Scientist: The surface this antibody Fv covers is a helical patch, rich in aromatic and acidic side chains, on kinesin light chain from Adineta.

The target sequence: MGDYSRALSSYEQALHIQQASLPSNHPDVASSYNNIGSVYRNMGDYSRALSSHEQALHIQQASLPSNHPDVASSYNNIGNVYSDMGDYPNACLFYECALEIGQQVLPSTHSHLQLYKRKVEETQTYYHYTWFS

The starting design: VH: DVQLQESGPSLVKPSQTLSLTCSVTGDSISSGIWSWIRKFPGNRLEYMGFVANEGISGYNPSLKSRISITRDTSKNQYYLDLNSVTTEDTATYYCANDSLAYWGQGTLVTVSA VL: DIVLTQSPATLSVTPGNSVSLSCRASQSIQQHLHWYQQKSHESPRLLIKYASRLISGIPSRFSGSGSGTDFTLSINSVETEDFGMYFCQQSNQPPVTFGGGTKLEIK

Computed backbone of the complex, before any changes:
């Protein structure tokens, strides 16, 4: 718990410095938002986690091709937050976004492509288990 | 390439059990979710249910007293059993994968005296 | 169960013209709406997933829009191979449900 506070403080300080000196669509700004989002996710603050990762994705969509691996990574991050929330329809949507990019640009044996495939399958399984509640 | 194919009788008498087989090639049914859907005369589609990992099944509530979906992973097949059929169960029956992106060709089953 | 209402039931069009098909959900399904085409004697073919994401291999004259309760499938410059049935399907909550379909036919 204390390590999350320190990590968050460091990433927010880096973001503040970057916003003072870099264009708003700079890749380092997107990277900082993804780091901040991951810390919020680990703290269980899913609202702030989603907001941070969505901001990173927005920046990347303004500056990168739609099939860029970093865009897939941001989709996967958003999927992870929704999965932690138990929102399996939305988790599946975002993991499928990541998988679609990975299938276009990554070799079939790439660890990220295999991760995205596994995430889609796992999420669909959890969603179907809700049929029994 | 995943392919699904339905097989079974095309004619079933009222009150009997409708039994169909889906044969899957190009993927293993030991993982994932495998579905049955039917299309009635008049083009109405109904999702019937699924079988998933470890043989766990889930069914549309409209059918749950009459339906059973099971699998045999050694044959890479899964099955539909619909009990106590009536003429209202006349439909084209499809098997499909979990995303409903891959469908079998469909088999028309007529329930008639 | 979530009810999907498709309109119109039948749509007559001359090839080369554009059309829009409607699907309305009885409650919000966000973007968890998918579109299928089914021609005579064929199984359903997935065209669009998650309201607007075109499936690989589907012609770009097909597009989808909407979120929440109101969704549209658009076909720009209809071709003769496009005639047939069109269904929407939701995956927002179980059970999976389908719309009643729109028949696209030659005028």
């Amino acid at each position: 718990m204390g390590d999350y506070s320190r990590a968050l403080s460091s990433y927010e300080q880096a973001l503040h410095i970057q916003q003072a000196s870099l264009p708003s669509n700079h890749p380092d700004v997107a990277s900082s938002y993804n780091n901040i989002g991951s810390v919020y996710r680990n703290m269980g603050d899913y609202s702030r986690a989603l907001s941070s990762h969505e901001q990173a994705l927005h920046i990347q969509q303004a500056s990168l091709p739609s099939n860029h691996p970093d865009v897939a990574s941001s989709y996967n991050n958003i999927g992870n937050v929704y999965s932690d929330m138990g929102d399996y329809p939305n988790a599946c949507l975002f993991y499928e976004c990541a998988l679609e990019i990975g299938q276009q640009v990554l070799p079939s044996t790439h660890s990220h492509l295999q991760l995205y495939k596994r995430k889609v399958e796992e999420t669909q399984t959890y969603y179907h288990y809700t049929w029994f509640s | 390439d995943v392919q699904l194919q339905e097989s079974g009788p095309s004619l079933v008498k009222p009150s009997q059990t409708l039994s169909l087989t889906c044969s899957v090639t190009g993927d293993s049914i030991s993982s994932g979710i495998w579905s049955w859907i039917r299309k009635f005369p008049g083009n109405r589609l109904e999702y019937m249910g699924f079988v998933a990992n470890e043989g766990i099944s889930g069914y549309n509530p409209s059918l749950k007293s009459r339906i059973s979906i099971t699998r045999d992973t050694s044959k890479n097949q899964y099955y539909l059993d619909l009990n106590s059929v009536t003429t209202e169960d006349t439909a084209t029956y499809y098997c499909a994968n979990d995303s409903l992106a891959y469908w079998g060709q469909g088999t028309l089953v007529t329930v008639s005296a | 169960d979530i009810v999907l209402t498709q309109s119109p039931a039948t749509l007559s069009v001359t090839p080369g013209n554009s059309v829009s098909l409607s699907c309305r959900a009885s409650q919000s399904i966000q973007q968890h709406l998918h579109w299928y085409q089914q021609k005579s004697h064929e199984s359903p073919r997935l065209l669009i997933k998650y309201a607007s994401r075109l499936i690989s291999g589907i012609p770009s004259r097909f597009s989808g829009s909407g979120s929440g309760t109101d969704f549209t499938l658009s076909i720009n410059s209809v071709e003769t191979e496009d005639f047939g049935m069109y269904f929407c399907q939701q995956s927002n909550q179980p059970p999976v449900t389908f719309g009643g379909g729109t028949k696209l036919e030659i005028k």

Colleague: All structures and outcomes here come from computation, not measurement. Numbering runs sequentially along each chain. Residues labelled heavy or light are the antibody's, and the rest are the target's. Each step is compared with the reference, the best design so far.

Scientist: What does light P94Y do? The proline rests against Tyr127 and Trp131.

Colleague: It brings a predicted loss. Tyrosine keeps only Trp131, perhaps because its bulky, rigid ring fits poorly between the two aromatics.

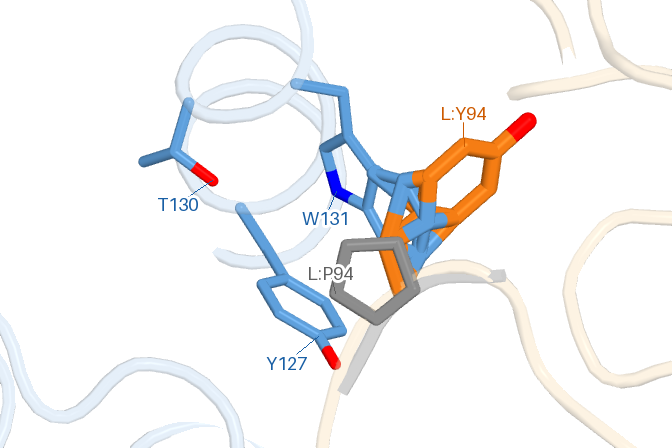
Light P94Y near Tyr127, Thr130 and Trp131, with the old side chain gray, the new orange and target residues blue. The close-ups each come from a single predicted structure, whose polar contacts are dashed; the text goes by what most predictions agree on, which may be fewer bonds.

Scientist: And heavy F50Q, where phenylalanine packs against His128 and Trp131?

Colleague: A predicted loss. Glutamine touches and hydrogen-bonds to His128 but gives up Trp131. The polar bond probably cannot repay the aromatic packing.

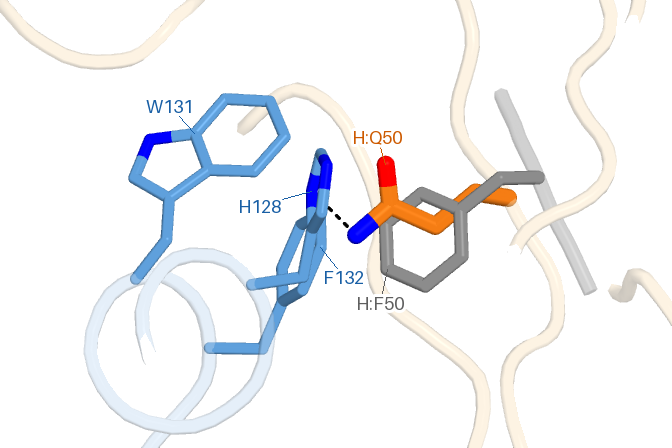
Heavy F50Q with His128, Trp131 and Phe132.

Scientist: How about heavy S31D with heavy D98F? The serine hydrogen-bonds to Glu121, and the aspartate touches Gln124.

Colleague: The prediction is essentially unchanged, so the starting design stays the reference. Heavy Phe98 reaches Gln124 and Tyr127, while heavy Asp31 has no lasting contact, plausibly repelled by Glu121. The effects may cancel.

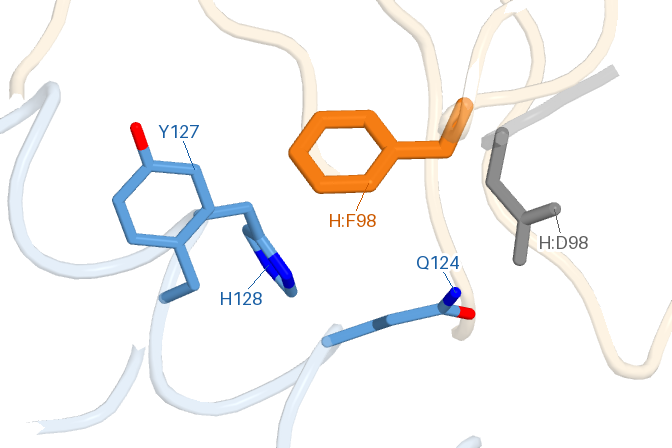
Heavy D98F with Gln124, Tyr127 and His128.

Scientist: Suppose that serine and aspartate change instead through heavy S31K and heavy D98G?

Colleague: That yields a predicted gain and becomes the reference. The lysine lies against Glu121, and the glycine merely grazes His128. Shedding a negative charge near an acidic surface may help, but the mutations' shares can't be separated.

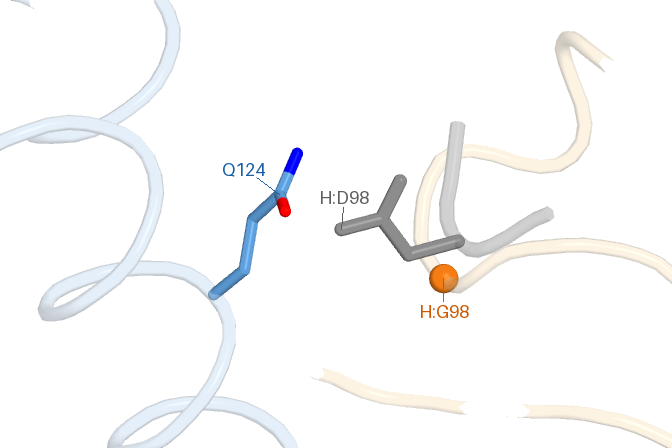
Heavy D98G beside Gln124.

Scientist: Next is heavy I33V, in CDR-H1. The isoleucine now sits against Thr125 and His128.

Colleague: The predicted gain is large, and the mutation is kept. Valine holds both contacts, heavy Tyr47 gains a hydrogen bond to His128, and heavy Phe50 and heavy Ala52 reach Tyr129. Losing one methylene seems to let the helix settle closer.

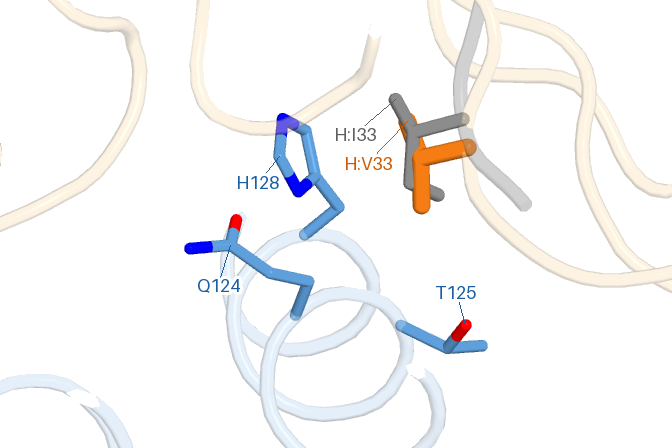
Heavy I33V with Gln124, Thr125 and His128.

Scientist: What of light Y50G with light V96A? The tyrosine covers Leu93 and Glu96, hydrogen-bonding to the latter, and the valine brushes Tyr127.

Colleague: Little changes in the prediction, and neither is adopted. Both positions lose most of their contact, and light Lys49 loses its salt bridge to Glu100. A new backbone hydrogen bond from light Ser56 to Glu100 may compensate.

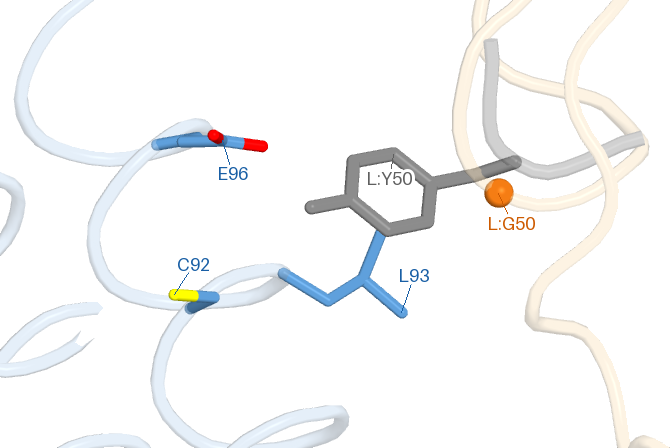
Light Y50G with Cys92, Leu93 and Glu96.

Scientist: Does heavy K31N matter, given that the lysine leans on Glu121?

Colleague: The prediction holds level, so lysine stays. Asparagine hardly reaches Glu121, heavy Gly32 loses its backbone hydrogen bond there, and the like-charged heavy Asp27 comes close. The contacts don't explain why this costs so little.

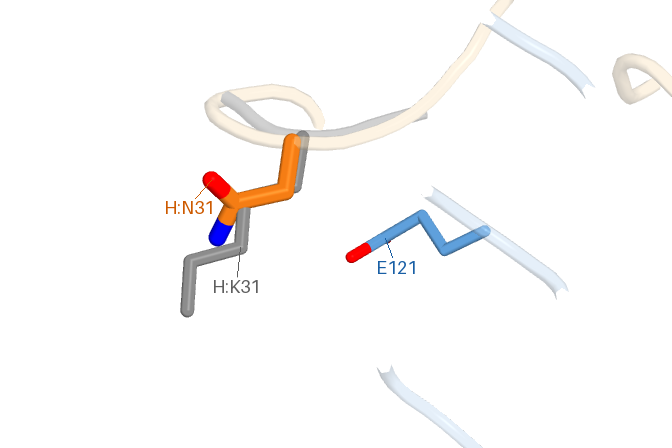
Heavy K31N beside Glu121.

Scientist: Now heavy V33Q with heavy N53V. The valine packs against Thr125 and His128, while the asparagine skims Thr125 and Tyr129.

Colleague: Together they cause a large predicted loss. Glutamine hydrogen-bonds to His128 and trades Thr125 for Gln124, and heavy Val53 only skims Thr125. Heavy Phe50 loses Tyr129 and Phe132. The longer side chain may push the helix away, though either mutation could be responsible.

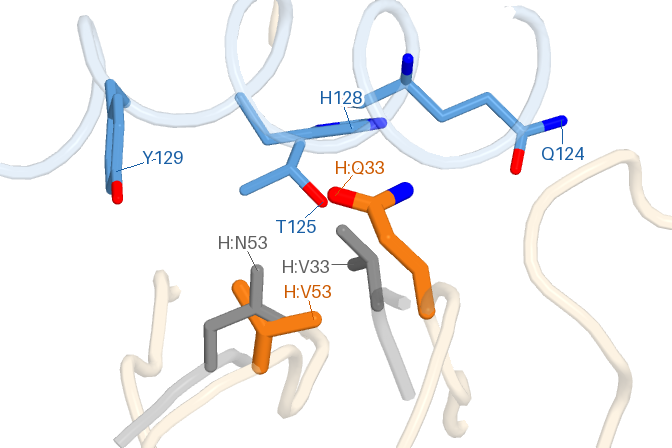
Heavy V33Q and heavy N53V with Gln124, Thr125, His128 and Tyr129.

Scientist: And light H32F with light N92L? The histidine contacts Pro89, Asn90 and Leu93, hydrogen-bonding to Asn90. The asparagine lightly touches Pro89 and Tyr127.

Colleague: The pair comes out as a predicted loss. Phenylalanine keeps the packing but cannot form that hydrogen bond, and leucine meets Pro89. The bonds from light Gln30 to Asn90 and from light Gln93's backbone to Tyr127 also go. Nonpolar contact apparently doesn't replace this polar network.

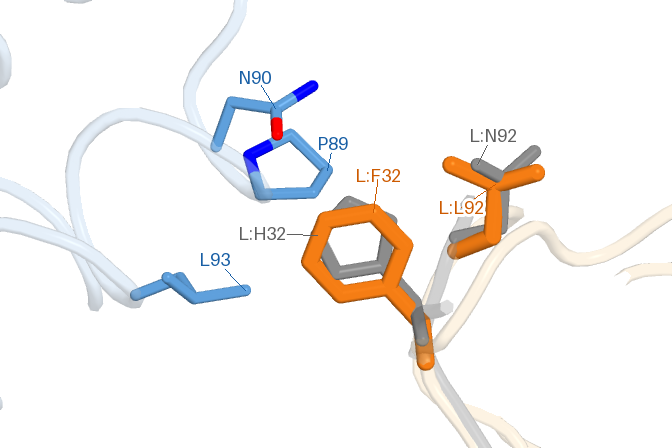
Light H32F and light N92L with Pro89, Asn90 and Leu93.

Scientist: Take heavy F50P with light R53Y. The phenylalanine now touches His128, Tyr129, Trp131 and Phe132, and the arginine forms a salt bridge with Glu100.

Colleague: A large loss is predicted. Proline retains only His128 and Trp131, and tyrosine just grazes Cys97. Both the reduced aromatic packing and the missing charge pair could contribute.

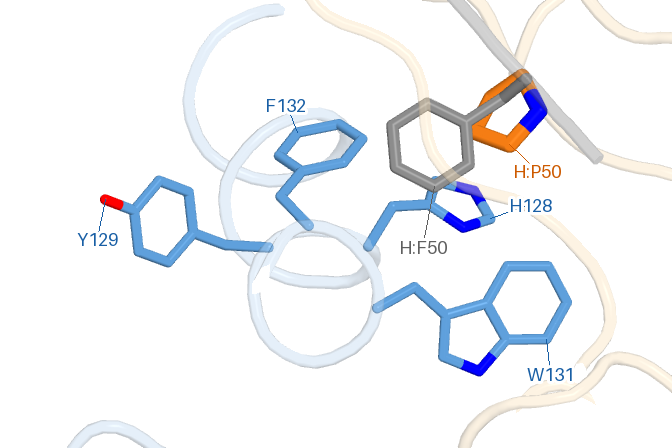
Heavy F50P with His128, Tyr129, Trp131 and Phe132.

Scientist: What about heavy K31G with heavy S99A? The lysine rests on Glu121, and the serine brushes Gln124.

Colleague: Neither gain nor loss is predicted, and the reference stands. Glycine and alanine only brush those same partners, suggesting that neither original side chain contributes much.

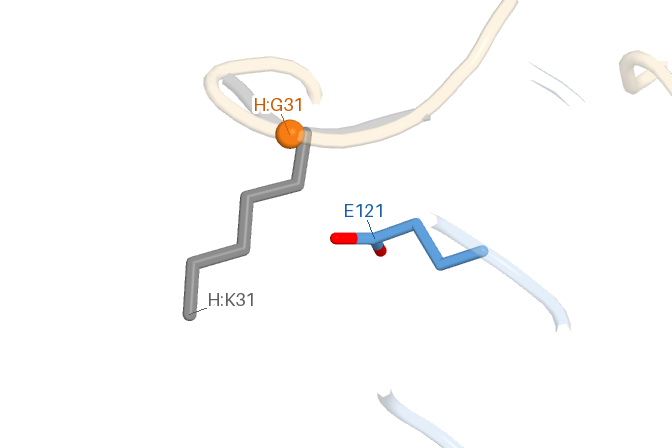
Heavy K31G beside Glu121.

Scientist: And heavy K31R, replacing that lysine against Glu121?

Colleague: The prediction stays flat, so it isn't kept. Arginine forms a salt bridge with Glu121 but approaches the positive Arg118, and heavy Gly32 loses its backbone bond. These may offset one another.

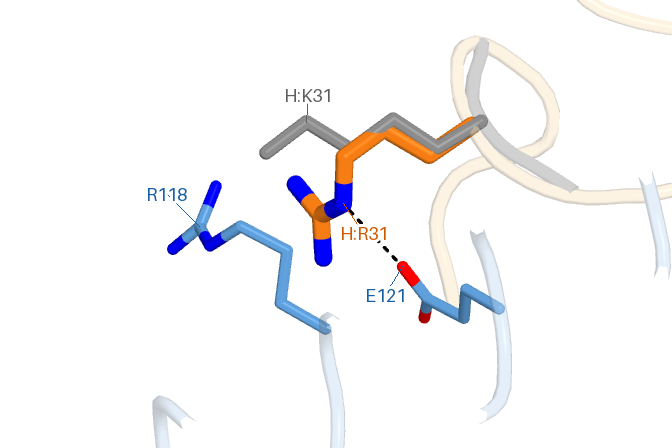
Heavy K31R with Arg118 and Glu121.

Scientist: What happens with light P94M, in CDR-L3? The proline still contacts Tyr127 and Trp131.

Colleague: A predicted gain makes this the new reference. Methionine keeps both and adds His128, although heavy Tyr47 loses its hydrogen bond there. A flexible, nonpolar chain can probably thread among the rings where tyrosine cannot.

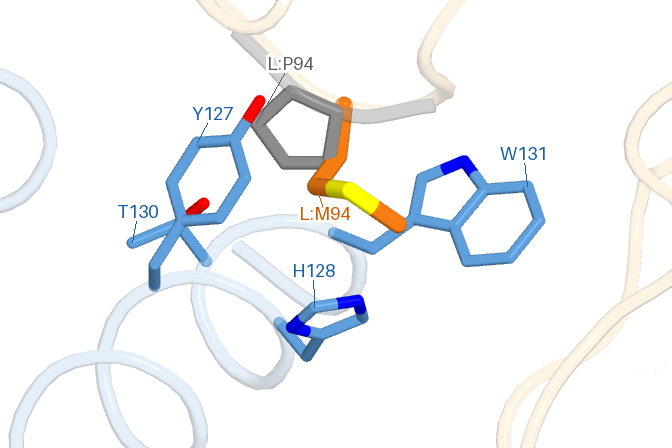
Light P94M with Tyr127, His128, Thr130 and Trp131.

Scientist: And heavy S99N, where serine only skims Gln124?

Colleague: There's no real predicted change, so serine remains. Asparagine makes glancing contact with Glu96 and Gln124, probably too little to matter.

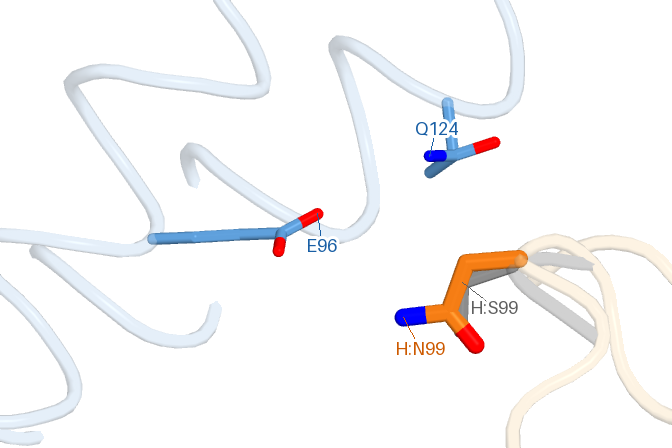
Heavy S99N with Glu96 and Gln124.

Scientist: Then heavy G98R with light Y50I? The glycine grazes Gln124 and His128, and the tyrosine packs against Leu93 and Glu96, hydrogen-bonding to the latter.

Colleague: The result is a large predicted loss. The complex can't be modelled reliably, so there are no contacts to interpret. Arginine may crowd the site, or branched isoleucine may fit badly, but both are guesses.

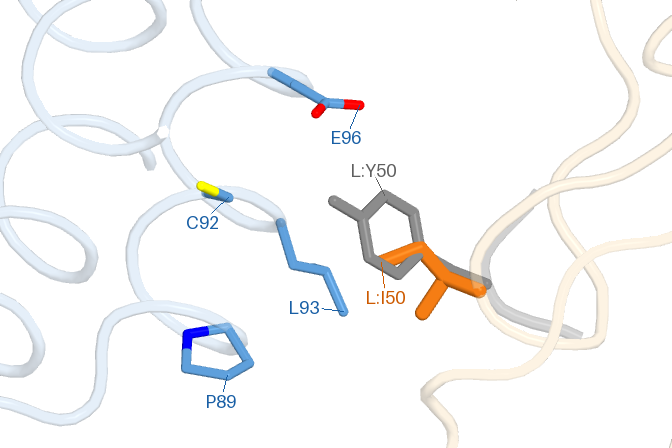
Light Y50I laid onto the earlier design's pose, with Pro89, Cys92, Leu93 and Glu96.

Scientist: Which design is best overall?

Colleague: The one carrying heavy S31K, heavy I33V, heavy D98G and light P94M. It shows a large predicted gain over the start, with a confidently modelled interface.

Its sequence: VH: DVQLQESGPSLVKPSQTLSLTCSVTGDSISKGVWSWIRKFPGNRLEYMGFVANEGISGYNPSLKSRISITRDTSKNQYYLDLNSVTTEDTATYYCANGSLAYWGQGTLVTVSA VL: DIVLTQSPATLSVTPGNSVSLSCRASQSIQQHLHWYQQKSHESPRLLIKYASRLISGIPSRFSGSGSGTDFTLSINSVETEDFGMYFCQQSNQMPVTFGGGTKLEIK

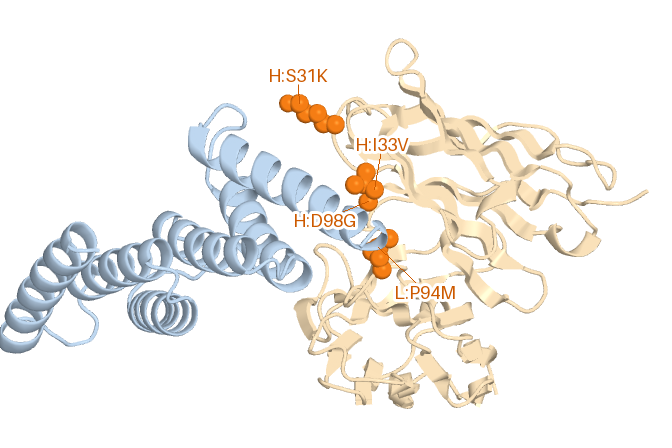
The final complex, with the target pale blue, the binder pale orange and side chains differing from the start as orange spheres.

Scientist: So what does this target want from a binder?

Colleague: The predictions favor close nonpolar packing around Tyr127, His128, Tyr129, Trp131 and Phe132. That means an aromatic ring at heavy 50, a compact valine at heavy 33 and a flexible methionine at light 94. On the other helix, they favor hydrogen bonds to Asn90 from light His32 and light Gln30, and positive light Lys49 and light Arg53 facing Glu96 and Glu100, though these aren't tested singly. Glycine suits heavy 98, while heavy 31 and heavy 99 appear tolerant. Avoid tyrosine at light 94, longer side chains at heavy 33, and trading the aromatic packing of heavy Phe50 for a hydrogen bond.